# Side-chain changes in a minibinder against a bacterial acyltransferase

A phenylalanine on the first strand of the target, a bacterial acyltransferase, lay against methionine and glutamine side chains of a 94-residue minibinder. All structures and binding effects described here were computed, not measured.

Target sequence: MLVFRPGRSRITIGDRFVGVSRADSTALGVSRPVILRCMNEEAEIRIGDDCGMSGTVICSAVSVTIGHRCLFGADVTIFDTDFHPKEATNRRYAKPVWNEISAPVVIGDDVFVGTRAIIQKGVRIGDGAIIAAGSVVTKDVPPGMSVGGAPAAPIGVVVGDE

Starting binder: GIVELNDNTSVETIIKVAEQIYNQAVKALEKAKSPQEIRSAFITIAVIRNMLAQMAEYKGKDKKLLEEVEKFDEELKKLAKKYGVDYSKISEFF

That phenylalanine was target Phe4. The binder's N-terminal strand paired with target Met1 to Arg5, and its second helix ran past target Arg116, Arg32 and Arg37. Each round changed the best design so far, called the parent.

## Round 1: Asn6Tyr

Binder Asn6, in the loop after the strand, only grazed target Arg5. Tyrosine was predicted to destabilize the complex severely and was dropped. The variant had no reliable pose, and so faint an original contact did not explain the loss.

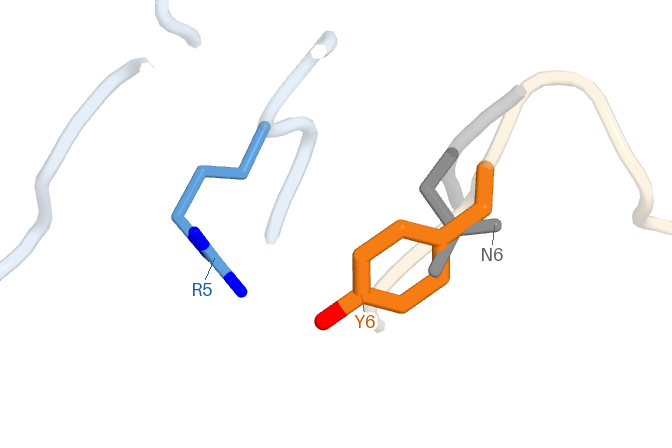
Asn6Tyr overlaid on the parent's pose near target Arg5, with the old side chain gray, the new one orange and target residues blue. Here and below, any dashes link polar atoms that lie close in one sampled model; only those that persist from model to model count as bonds in the text.

## Round 2: Glu4Val and Met51Glu

Binder Glu4 formed a salt bridge from the strand to target Arg5, while Met51 in the second helix rested on target Phe4. The pair ranked far worse and was discarded. No dependable pose emerged. Removing the salt bridge or placing a charge against an aromatic ring could each have been responsible.

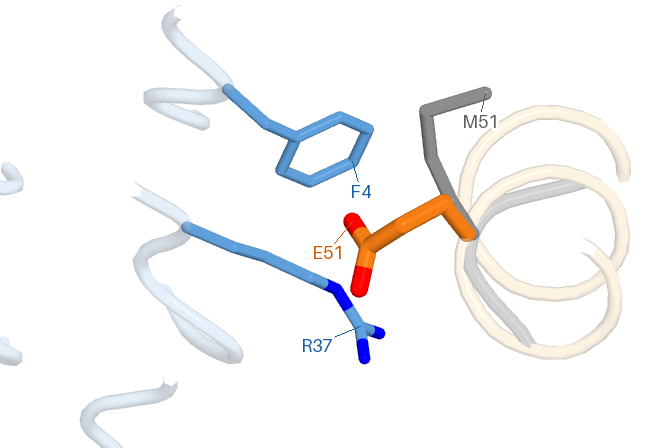
Met51Glu overlaid on the parent's pose near target Phe4 and Arg37.

## Round 3: Ile2Gln

On the binder's strand, Ile2 packed against target Met1 and Val3. Predicted affinity fell sharply with glutamine, so isoleucine stayed. The variant could not be placed with confidence. A polar amide probably suited these nonpolar neighbors poorly, and glutamine also favors strands less than isoleucine does.

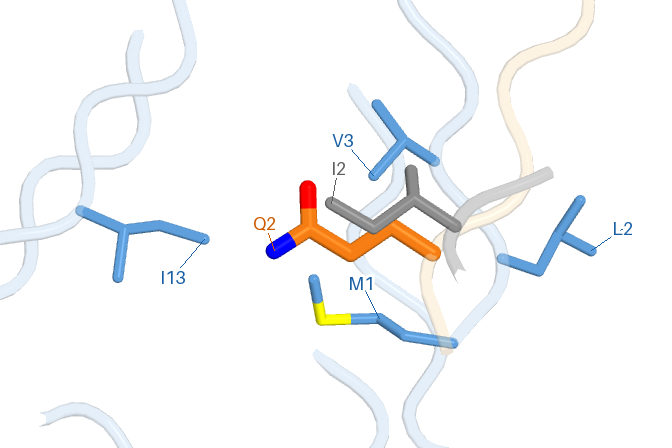
Ile2Gln overlaid on the parent's pose near target Met1, Leu2, Val3 and Ile13.

## Round 4: Phe94His

The binder's last residue, Phe94, brushed target His84. Histidine was predicted to be advantageous and entered the parent. It lightly touched target Phe83 and His84, and binder Gln54 gained a hydrogen bond to the backbone of target Cys38. A more polar ring may suit this peripheral spot, although the contacts offered no clear explanation.

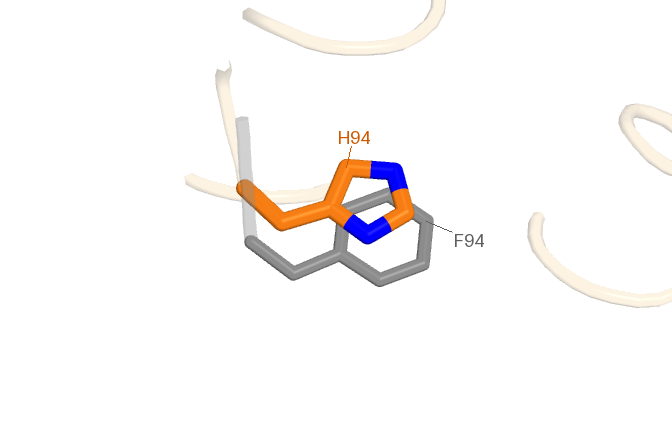
Phe94His, with no target residue close enough to be drawn.

## Round 5: Asn6Ala

This change shortened binder Asn6, which still made only glancing contact with target Arg5. Alanine ranked far worse and was not kept. Again there was no reliable pose. Since both large and small replacements fared badly, asparagine may have been shaping the binder's own loop.

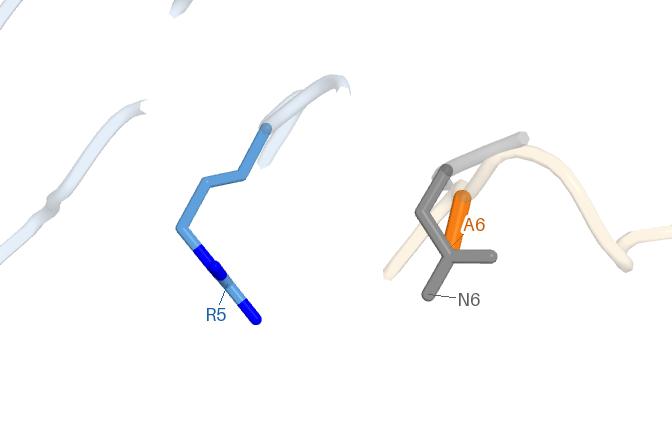
Asn6Ala overlaid on the parent's pose near target Arg5.

## Round 6: Ser40Ala, Asn50Asp and Glu92Ala

In the binder's second helix, Ser40 hydrogen-bonded to target Arg32 and Asp75, and Asn50 barely reached target Arg37. Glu92, in the tail, skimmed target Asp82, Phe83 and His84. Together the changes were predicted to stabilize the complex, and all were carried forward.

Ala40 kept only the backbone hydrogen bond to Arg32, and Ala92 had no persistent contact. Asp50 packed against target Arg37 and Phe83 and formed a salt bridge with the arginine. That charge pairing was a plausible source of the gain, but it was not tested alone.

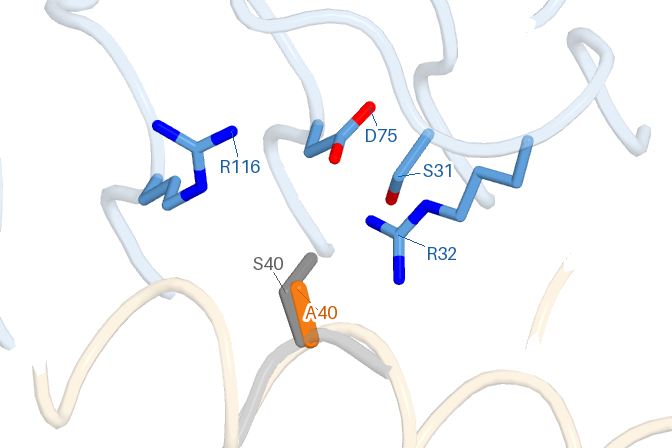
Ser40Ala near target Ser31, Arg32, Asp75 and Arg116.

## Round 7: Leu5Ile and Gln54Glu

Binder Leu5 packed against target Leu2 and Phe4 and made backbone hydrogen bonds with Val3 and Arg5. Binder Gln54 lay on target Phe4 and Met39, hydrogen-bonding to Arg37 and the backbone of Cys38 and Met39. The combination was predicted to be highly damaging and was rejected.

Ile5 preserved leucine's contacts, whereas Glu54 had only a salt bridge to Arg37. Glutamate cannot donate hydrogen bonds as an amide does, which may explain the lost backbone contacts. Isoleucine could also have contributed to the decline.

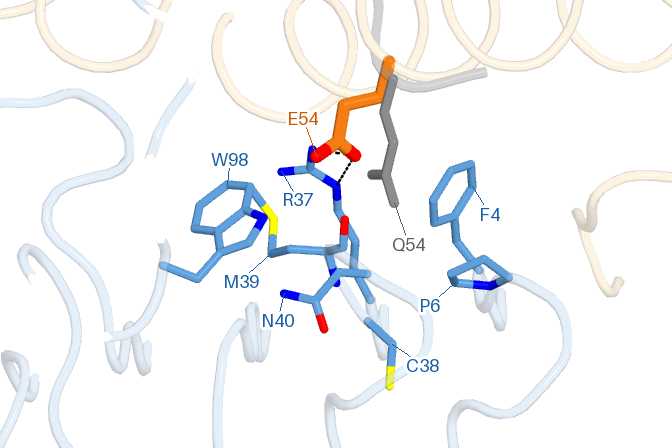
Gln54Glu near target Phe4, Arg37, Cys38 and Met39.

## Round 8: Leu5Met and Lys31Arg

Binder Leu5 lay between target Leu2 and Phe4, while Lys31, in the first helix, had no lasting target contact. Predicted affinity fell steeply, and the parent was retained. The pose became uncertain. Flexible methionine at the paired strand seemed the likelier cause, though the changes were not separated.

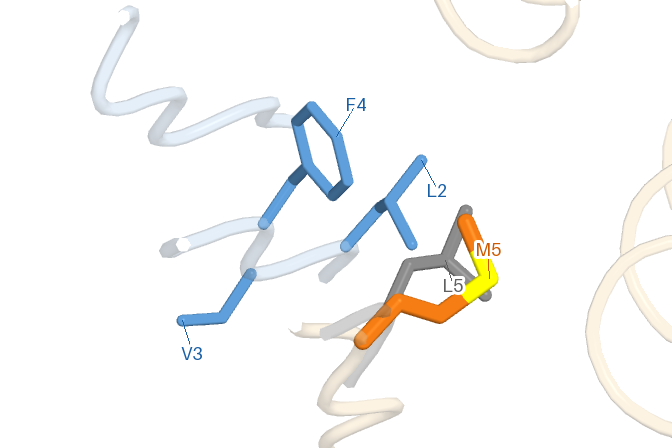
Leu5Met near target Leu2, Val3 and Phe4.

## Round 9: Ile43Leu

Binder Ile43, in the second helix, rested against target Ile118. Leucine ranked worse and was set aside. It reached target Phe79 as well as Ile118, and new packing appeared at target Val3 and Ala23. However, binder Asp50 lost its packing and salt bridge with target Arg37, suggesting that the different branching had shifted the helix.

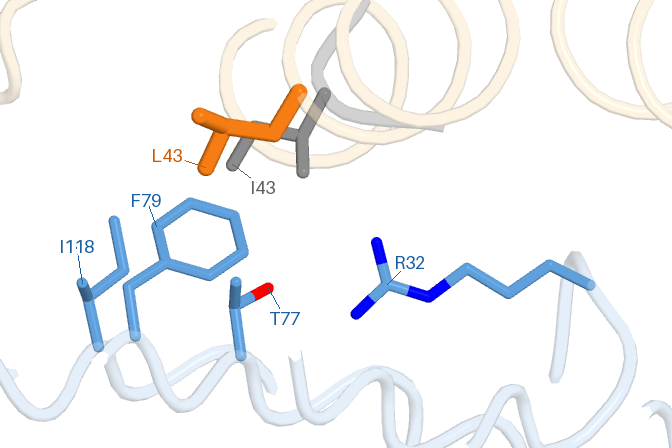
Ile43Leu near target Arg32, Thr77, Phe79 and Ile118.

## Round 10: Asp7Glu and Glu37Ala

Binder loop residue Asp7 hydrogen-bonded to the backbone of target Gly7 but sat near the like charge of target Glu41. Binder Glu37, in the second helix, lay against target Arg116. Predicted affinity rose, and this variant became the parent.

Glu7 kept the hydrogen bond, added packing on target Pro6 and was no longer close to Glu41. Ala37 still touched Arg116. Elsewhere, binder Met51 gained contact with target Arg37, and binder Tyr58 with Glu41. The longer acid may have eased repulsion, although alanine's share was unknown.

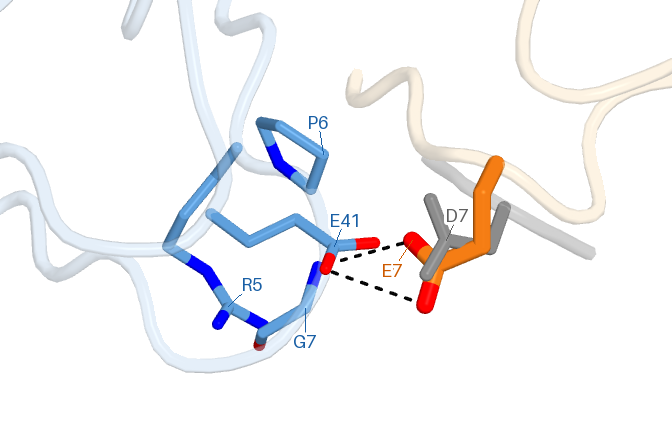
Asp7Glu near target Arg5, Pro6, Gly7 and Glu41.

## Round 11: Glu7Asp and Ala46Ile

Binder Glu7 contacted target Pro6 and Gly7, and Ala46 in the second helix touched target Phe83. These changes were predicted to destabilize the complex, and neither was kept.

Asp7 lost Pro6 and again approached Glu41, while Ile46 reached target Pro85 in addition to Phe83. Binder Met51 lost target Leu2 and Arg37, and Tyr58 lost Glu41. This partial reversal of round 10 was consistent with a preference for glutamate, though the bulkier Ile46 may also have interfered.

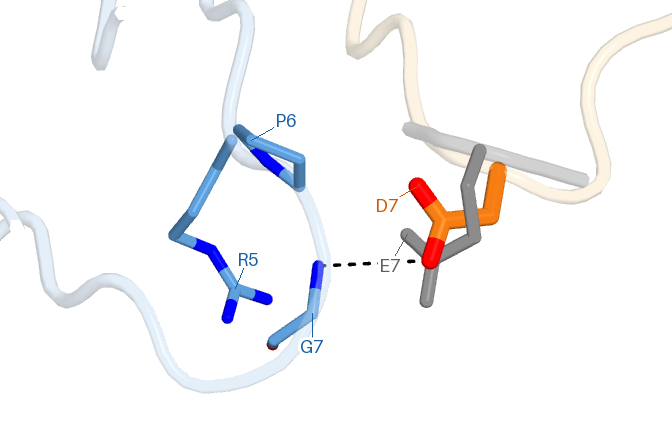
Glu7Asp near target Arg5, Pro6 and Gly7.

## Round 12: Leu5Val

Binder Leu5, packed against target Leu2 and Phe4, was this time changed alone. Valine ranked worse, so leucine remained. Val5 kept the same packing partners and backbone hydrogen bonds, but binder Met51 lost target Leu2 and Arg37. Every variant replacing Leu5 had ranked lower, suggesting that its exact shape helped organize this nonpolar cluster.

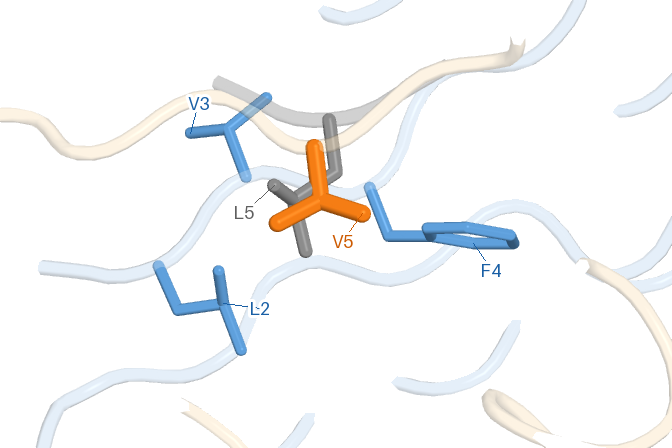
Leu5Val near target Leu2, Val3 and Phe4.

## Round 13: Thr44Trp, Met55Val and Tyr58Asn

Along the binder's second helix, Thr44 packed against and hydrogen-bonded to target Arg32, Met55 touched target Phe4, and Tyr58 covered target Pro6 and Glu41. The set was predicted to be severely damaging and was abandoned. No credible pose was obtained. Tryptophan may have crowded Arg32, while the smaller residues may have given up useful packing.

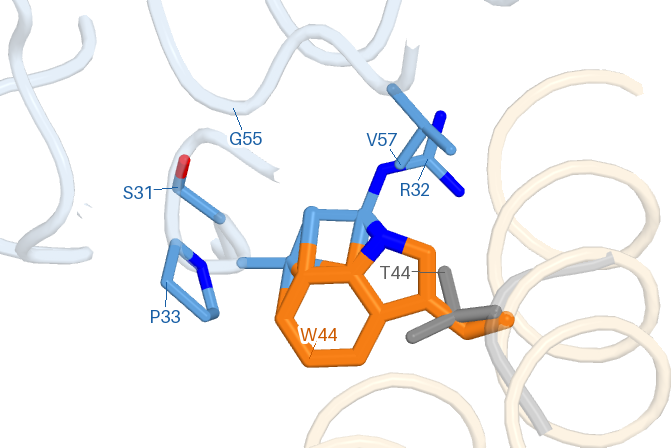
Thr44Trp near target Ser31, Arg32, Pro33 and Val57.

## Round 14: Gln36Glu

Binder Gln36, early in the second helix, leaned on target Arg116. Glutamate ranked better and was adopted. It touched target Gly134 as well as Arg116, and binder Val47 gained packing on target Phe83. No salt bridge appeared, but the negative charge probably complemented the nearby arginine and may also have suited the helix's N-terminal end.

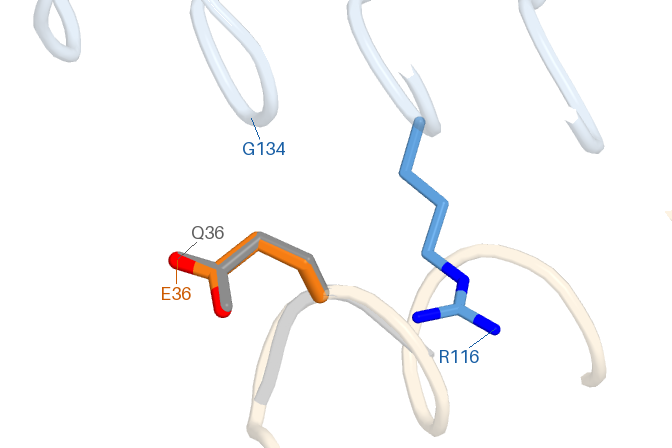
Gln36Glu near target Arg116 and Gly134.

## Round 15: Glu4Leu and Thr44Val

Binder Glu4 held the salt bridge to target Arg5, and Thr44 hydrogen-bonded to target Arg32. With both replaced, predicted affinity fell sharply, and the parent stood.

Leu4 packed on target Val3 and Val44 on Arg32, but both polar interactions were gone. Binder Ala46 and Val47 also lost target Phe83, and Met51 lost target Leu2. Nonpolar packing apparently compensated poorly, though neither change could be blamed individually.

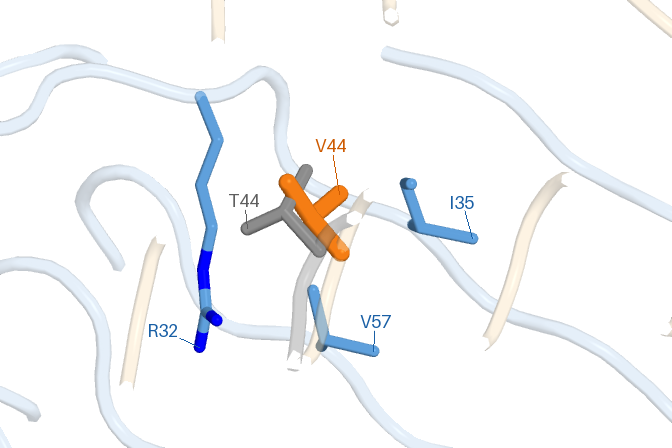
Thr44Val near target Arg32, Ile35 and Val57.

## The final design

The best design came from round 14 and carried Asp7Glu, Gln36Glu, Glu37Ala, Ser40Ala, Asn50Asp, Glu92Ala and Phe94His. It ranked far better than the start, with a confidently predicted interface.

Final binder: GIVELNENTSVETIIKVAEQIYNQAVKALEKAKSPEAIRAAFITIAVIRDMLAQMAEYKGKDKKLLEEVEKFDEELKKLAKKYGVDYSKISAFH

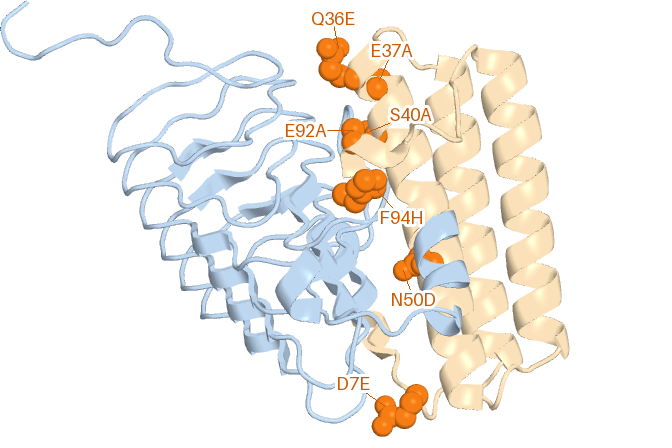
The final complex, with the target pale blue, the binder pale orange and side chains that differ from the start as orange spheres.

## What the target wants from a binder

The predictions favored a strand paired with target Met1 to Arg5, carrying nonpolar Ile2 and Leu5 and followed by Asn6. They also favored Ile43 against target Ile118 and Glu36 beside target Arg116. His94 was preferred to phenylalanine, and in the final model it hydrogen-bonded through its backbone to target Phe83.

Other preferences rested on combined changes and were less certain. Target Phe4 and Pro6 appeared to want packing from binder Met51, Met55 and Tyr58. The target's arginines appeared to want polar partners: binder Glu4 for Arg5, Thr44 for Arg32, and Asp50 and the neutral amide of Gln54 for Arg37.

The predictions argued against reshaping binder Leu5, Asn6 or Ile43 and against making Ile2 polar. More tentatively, they disfavored acids against target Phe4, a short acid near target Glu41, and trading the arginines' polar partners for nonpolar ones.